# Substitutions in a minibinder against an ATP synthase delta/epsilon subunit domain

Target sequence: MKLNIYSLKNVLYHGDATAVNCKTTSGEITVLDHHQPLISVLPKGVIKVTDAEQKDRYFEVASGFLEVRDKNEMRMLVEEQ

Starting binder sequence: SEEEERIAEVLDFMADIIAHLLRAGDKKKAEKLLEKQVRKLAKALGGISVDELRRKLKERVKEKLKQ

Backbone model:
């Protein structure tokens, strides 16, 4: 998927991802390629992004939102810790 | 500019969330979220007009609801 993670001031991630793992207020999820459209709220926690080379990146957030969109796109708007 | 593109993406994302709440019938939550996010964004961007950001966000929400 194409992934963007923003805060109000910065772009925290921009690139491809094969998996995104995070907590939502409805439970923990892992978003893979071609996931159906979804909007969820992010509590305080850690976002784990896995790229095509199987390297993991971690983002500590105080809160946020995620959106899975059409065309294999995902975006997150977060408040950094 | 890159900053203008980021701001446009943030506004578009906020608009999607607010439109989602309005479609679910959560008008009070949508209104509170809109005001909270506009104020946060104005503060983060160094004193850009809250009124202008509110107007831009409301316009985007209206367009999303037509879809």
């Amino acid at each position: 998927m194409k992934l963007n993670i923003y805060s109000l001031k910065n772009v925290l991630y921009h690139g491809d991802a094969t998996a995104v793992n995070c907590k939502t207020t409805s439970g923990e999820i892992t978003v893979l390629d071609h996931h159906q459209p979804l909007i969820s709220v992010l509590p305080k926690g850690v976002i784990k992004v896995t790229d095509a080379e199987q390297k993991d990146r971690y983002f500590e957030v105080a809160s946020g939102f995620l959106e899975v969109r059409d065309k294999n796109e995902m975006r997150m708007l977060v408040e950094e810790q | 500019s890159e900053e203008e593109e980021r701001i446009a993406e943030v506004l578009d994302f906020m608009a999607d969330i607010i439109a989602h709440l309005l479609r679910a019938g959560d008008k009070k939550k949508a209104e509170k979220l809109l005001e909270k996010q506009v104020r946060k964004l104005a503060k983060a961007l160094g004193g850009i007009s809250v009124d202008e950001l509110r107007r831009k966000l409301k316009e985007r929400v209206k367009e999303k609801l037509k879809q």

The target was an ATP synthase F1 complex delta/epsilon subunit N-terminal domain-containing protein from the Parcubacteria group. Its site comprised strand residues Tyr6, Ile39, Phe65, Glu67, Arg75, Met76, Leu77 and Glu79, together with a loop from Ser7 to Val11. The 67-residue helical binder faced this surface mainly through its first two helices.

Each variant was compared with its parent, the best design at that point. All structures and effects on binding were computed rather than measured.

## Asp12 to Glu, Lys40 to Leu and Ala44 to Phe

Together, these substitutions produced much looser predicted binding. In the parent, Asp12 and Lys40 formed salt bridges with target Arg75 and Glu79, respectively, and Ala44 lay against target Leu8 and Lys9. The variant could not be placed reliably on the target, and no single substitution could be blamed.

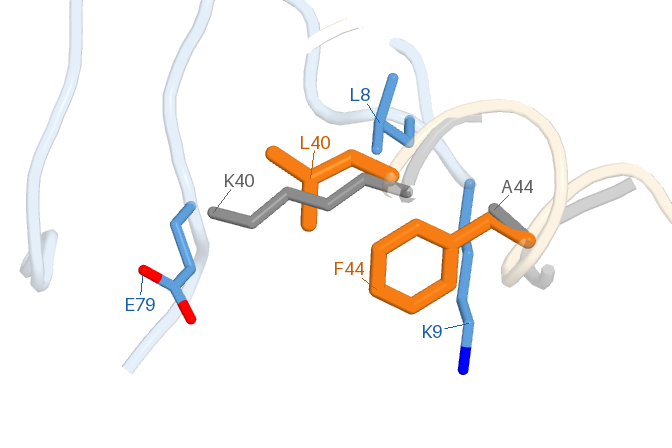
Binder Ala44 to Phe and Lys40 to Leu, with old side chains gray, new ones orange, and target Leu8, Lys9 and Glu79 blue. Dashes in these pictures mark polar contacts in a single prediction; the text follows the consensus of the predictions, so the two can differ.

## Arg6 to Pro, Asp12 to Asn and Leu33 to Glu

This variant's predicted binding was judged far worse than the parent's. No dependable complex emerged. Proline may have distorted helix 1, asparagine removed a charge facing target Arg75, and glutamate put a charge where Leu33 had met target Phe65.

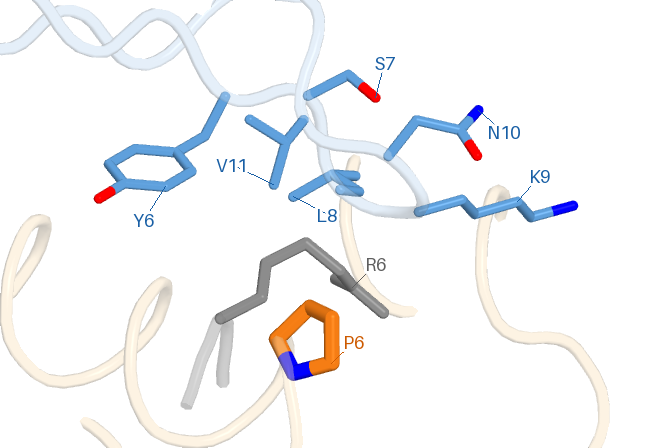
Binder Arg6 to Pro beside target Tyr6 through Val11.

## Asp12 to Ser

Introducing Asp12 to Ser in helix 1 greatly loosened predicted binding. Aspartate had paired with target Arg75, whereas serine made no lasting contact. Binder Glu9 also lost its bridge to that arginine, suggesting that Asp12 supported a wider network of charges.

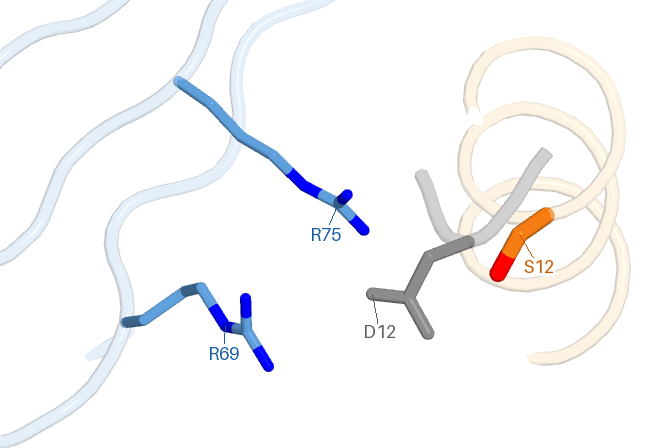
Binder Asp12 to Ser with target Arg69 and Arg75.

## Arg6 to Asp

Carrying Arg6 to Asp, the binder was predicted to bind far worse. From helix 1, arginine had hydrogen-bonded to the backbone of target Leu8 and Lys9 and lain along target Lys9 to Val11. Aspartate only grazed target Val11 and was probably too short and polar to cover the loop.

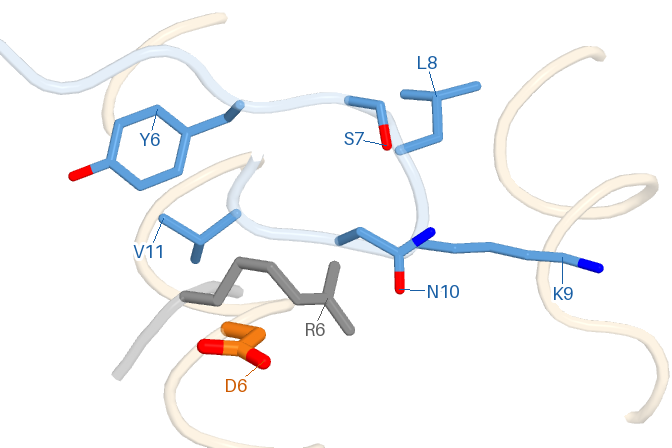
Binder Arg6 to Asp beside target Tyr6 through Val11.

## Ala44 to Trp

For the Ala44 to Trp variant, the modelled interface was much weaker. Like alanine, tryptophan on helix 2 met target Leu8 and Lys9, but target Leu8 lost its hydrogen bond from binder Arg6 and its contact with binder Lys40. The large ring may have crowded the loop.

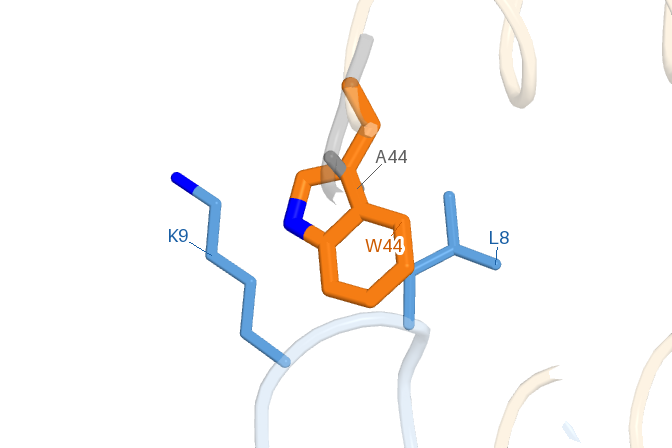
Binder Ala44 to Trp with target Leu8 and Lys9.

## Phe13 to Asp, Ile17 to Val and Lys40 to Gly

When these substitutions were introduced, the predicted complex was far weaker. Its geometry was uncertain. Phe13, on helix 1, had covered target Phe65 to Glu67 and Arg75 to Leu77, where burying a carboxylate would probably be costly. The variant also shortened a side chain facing target Phe65 and removed the partner of target Glu79.

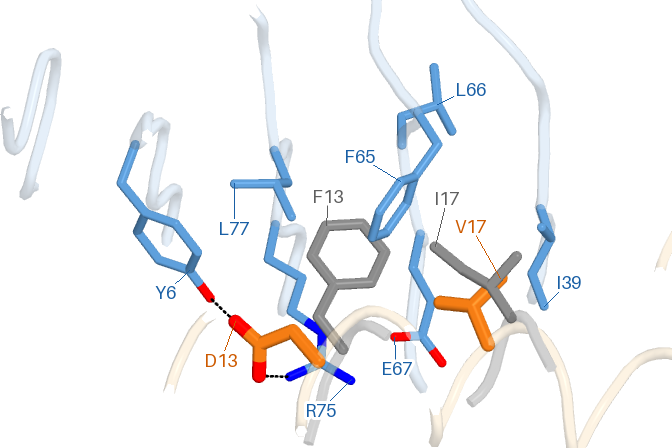
Binder Phe13 to Asp and Ile17 to Val with target Phe65, Glu67, Arg75 and Leu77.

## Arg6 to Leu

Arg6 to Leu produced tighter predicted binding than the parent, which was still the starting design. Leucine gave up arginine's hydrogen bonds to the loop but retained contact with target Lys9 and Asn10 and added target Tyr6. Given the result with aspartate, nonpolar packing appeared to suit this position. Leu6 was carried forward.

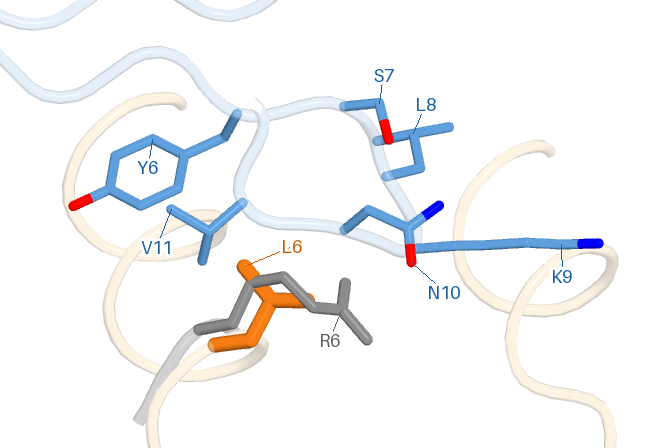
Binder Arg6 to Leu beside target Tyr6 through Val11.

## Lys40 to Ile

Against the new parent, the computed binding of Lys40 to Ile was judged far worse. Isoleucine on helix 2 still touched target Leu8 but could not replace the salt bridge to target Glu79. Lysine probably suited this position because it offered both an aliphatic stem and a charged tip.

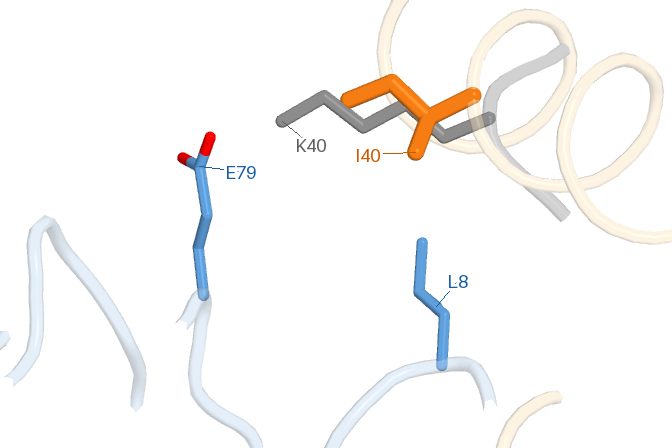
Binder Lys40 to Ile with target Leu8 and Glu79.

## Leu45 to Tyr

Introducing Leu45 to Tyr tightened predicted binding. In the loop after helix 2, leucine had only brushed target Leu8. Tyrosine hydrogen-bonded to that residue's backbone and rested against target Leu8 and Lys9, while binder Ala44 gained a backbone hydrogen bond to target Lys9. These additions plausibly secured the target loop, and Tyr45 joined Leu6 in the parent.

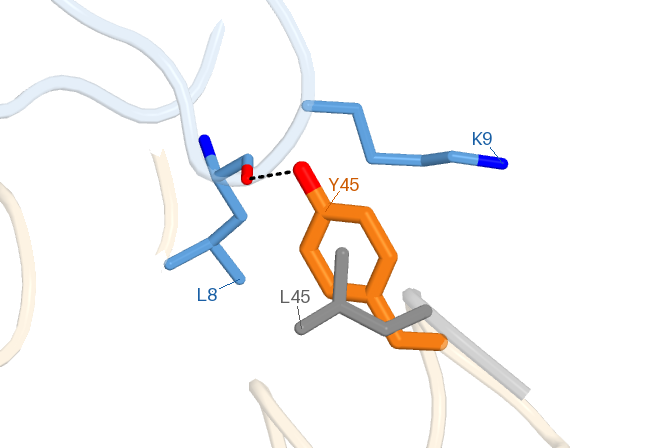
Binder Leu45 to Tyr with target Leu8 and Lys9.

## Asp12 to Ile, Phe13 to Ile and Asp16 to Arg

Carrying these substitutions, the binder was expected to bind far worse. Both aspartate bridges to target Arg75 disappeared, and Arg16 brought positive charge near target Arg69 and Arg75. Ile13 contacted target Tyr6, Arg75 and Leu77. Replacing attraction with repulsion was a likely cause, although the effects were not separated.

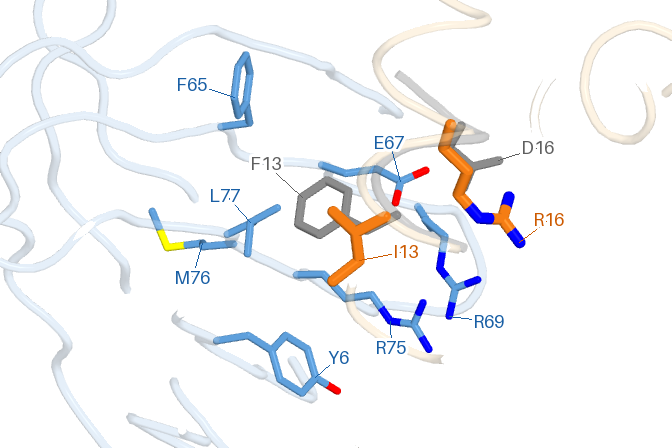
Binder Phe13 to Ile and Asp16 to Arg with target Glu67, Arg69, Arg75 and Leu77.

## Glu9 to Lys, Asp12 to Asn and Tyr45 to Asn

For this variant, the modelled interface was much weaker. Neither Lys9 nor Asn12 could form the parent's salt bridges to target Arg75. Asn45 preserved the hydrogen bond to target Leu8 but not tyrosine's packing. The lost charge pairs may have mattered most, in keeping with Asp12 to Ser.

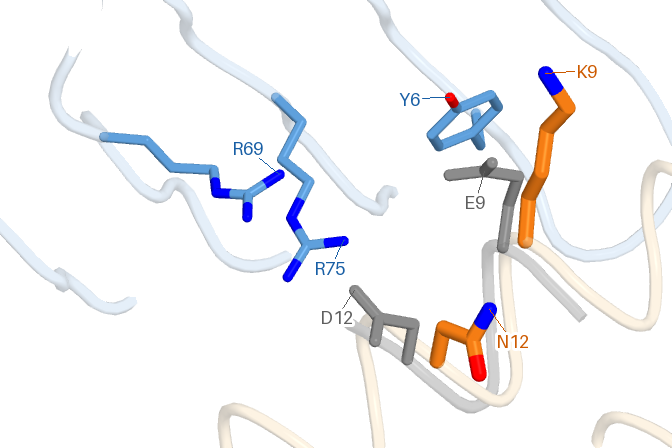
Binder Glu9 to Lys and Asp12 to Asn with target Tyr6, Arg69 and Arg75.

## Ile17 to Leu

When Ile17 to Leu was introduced in helix 1, the predicted complex was about as tight as before. Leucine kept contact with target Phe65 and reached target Ile39, while binder Glu9 lost its bridge to target Arg75. These changes may have offset each other. The parent retained Ile17.

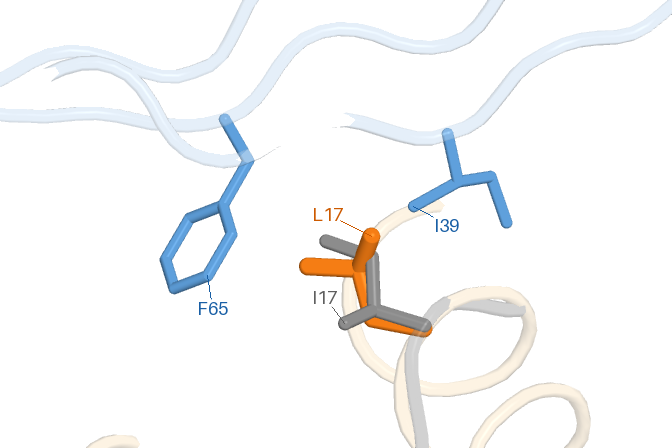
Binder Ile17 to Leu with target Ile39 and Phe65.

## Asp12 to Tyr

Asp12 to Tyr produced much looser predicted binding. Tyrosine lay against target Arg75 without pairing with its charge, and binder Glu9 lost its hydrogen bond and packing with target Tyr6. Aromatic contact apparently could not stand in for the salt bridge.

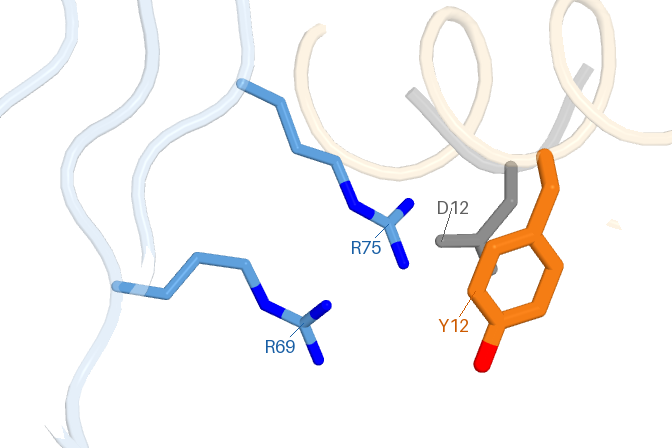
Binder Asp12 to Tyr with target Arg69 and Arg75.

## Phe13 to Trp

The computed binding of Phe13 to Trp was judged far worse than the parent's. Phenylalanine had fitted against the target strands bearing Phe65 and Leu77. The larger indole may not have fitted there, but no trustworthy bound arrangement was available to confirm this.

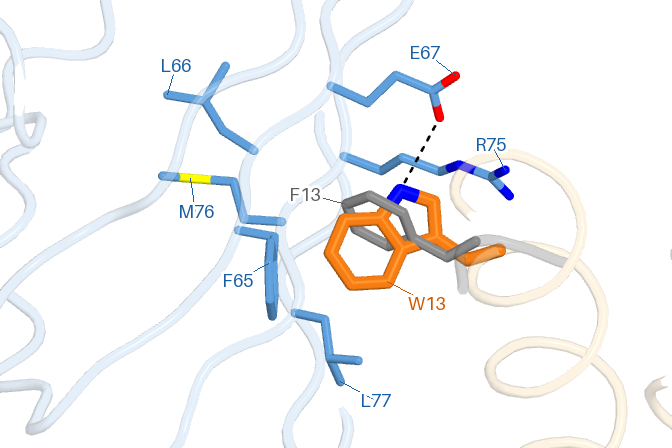
Binder Phe13 to Trp with target Phe65, Glu67, Arg75 and Leu77.

## Phe13 to Tyr, Ile17 to Val and Ala44 to Leu

Introducing these substitutions sharply loosened predicted binding and left the binder's placement unresolved. A hydroxyl added against the target strands or extra bulk beside target Leu8 and Lys9 could have been responsible. The contribution of Val17 was not isolated.

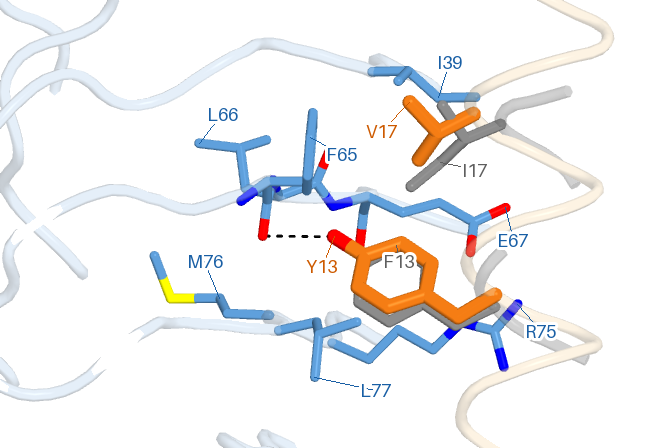
Binder Phe13 to Tyr and Ile17 to Val with target Ile39, Phe65, Arg75 and Leu77.

## Phe13 to Glu

Carrying Phe13 to Glu, the binder was predicted to bind far worse and had no well-defined position on the target. Although phenylalanine had touched target Arg75, an acid did not serve in its place, probably because it also faced nonpolar target Phe65 and Leu77 and acidic target Glu67.

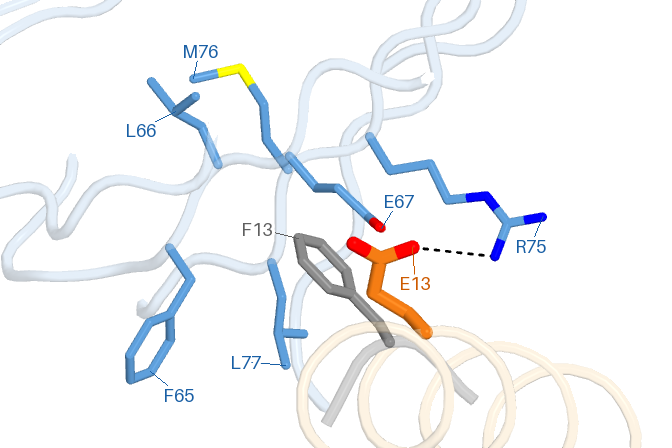
Binder Phe13 to Glu with target Phe65, Glu67, Arg75 and Leu77.

## Phe13 to Ile, Ile17 to Val and Tyr45 to His

For this variant, the modelled interface was tighter, and all three substitutions were carried forward. Ile13 kept contact with target Arg75 and Leu77 and gained target Tyr6, giving up phenylalanine's other contacts. Val17 still met target Phe65, His45 maintained the hydrogen bond to the target Leu8 backbone, and binder Lys40 settled against target Leu8 and Glu79.

No substitution could be credited alone. However, Ile13 and Val17 had each appeared in poorer variants, suggesting that those losses depended on the accompanying changes.

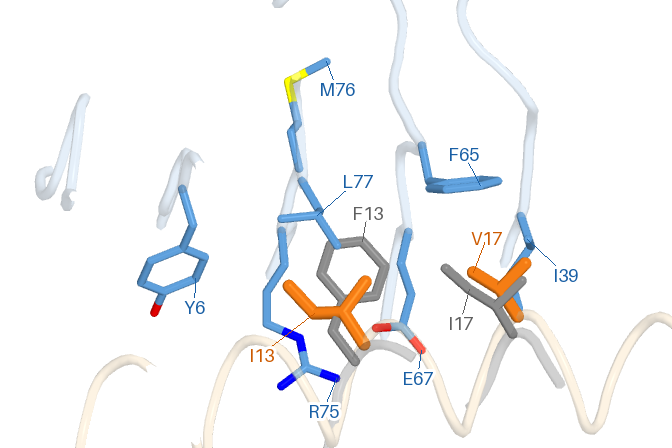
Binder Phe13 to Ile and Ile17 to Val with target Tyr6, Phe65, Arg75 and Leu77.

## Glu9 to Met, Asp12 to Tyr and Ile13 to Trp

When these substitutions were introduced, the predicted complex was far weaker, and its contacts could not be assigned reliably. Glu9 and Asp12 had both paired with target Arg75. The result was consistent with the earlier losses from Tyr12 and Trp13 individually.

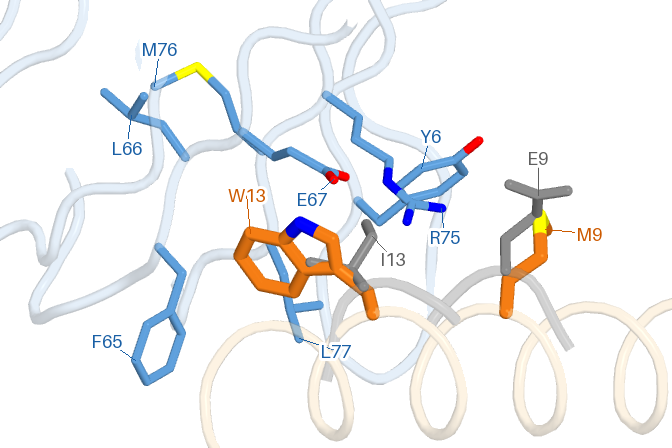
Binder Ile13 to Trp and Glu9 to Met with target Tyr6, Phe65, Arg75 and Leu77.

## Final design and preferences of the site

The best design combined Arg6 to Leu, Phe13 to Ile, Ile17 to Val and Leu45 to His, and was predicted to bind far better than the starting design.

Final binder sequence: SEEEELIAEVLDIMADVIAHLLRAGDKKKAEKLLEKQVRKLAKAHGGISVDELRRKLKERVKEKLKQ

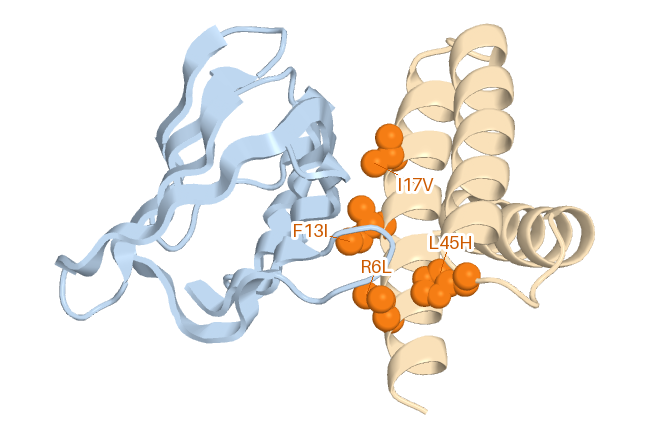
The final complex, with the target pale blue, the binder pale orange and side chains that differ from the start as orange spheres.

The predictions favored a nonpolar helical face flanked by complementary charges. At its center, binder position 13 accommodated phenylalanine or, in the final combination, isoleucine. Around it, Val10 and Met14 covered target Leu77, while Leu33 and an aliphatic residue at position 17 met target Phe65. Acidic residues at binder positions 9, 12 and 16 paired with target Arg75, and Lys40 with target Glu79. Single substitutions supported Asp12 and Lys40 most directly.

Along the target loop, the predictions favored leucine at binder position 6, a small residue at 44, and a ring at 45, tyrosine or histidine, able to hydrogen-bond to the target Leu8 backbone. They disfavored removing the charge from Asp12 or Lys40, aspartate at position 6, glutamate or tryptophan at 13, and tryptophan at 44. Adding positive charge opposite target Arg75 also appeared unfavorable, although it was tested only alongside other substitutions.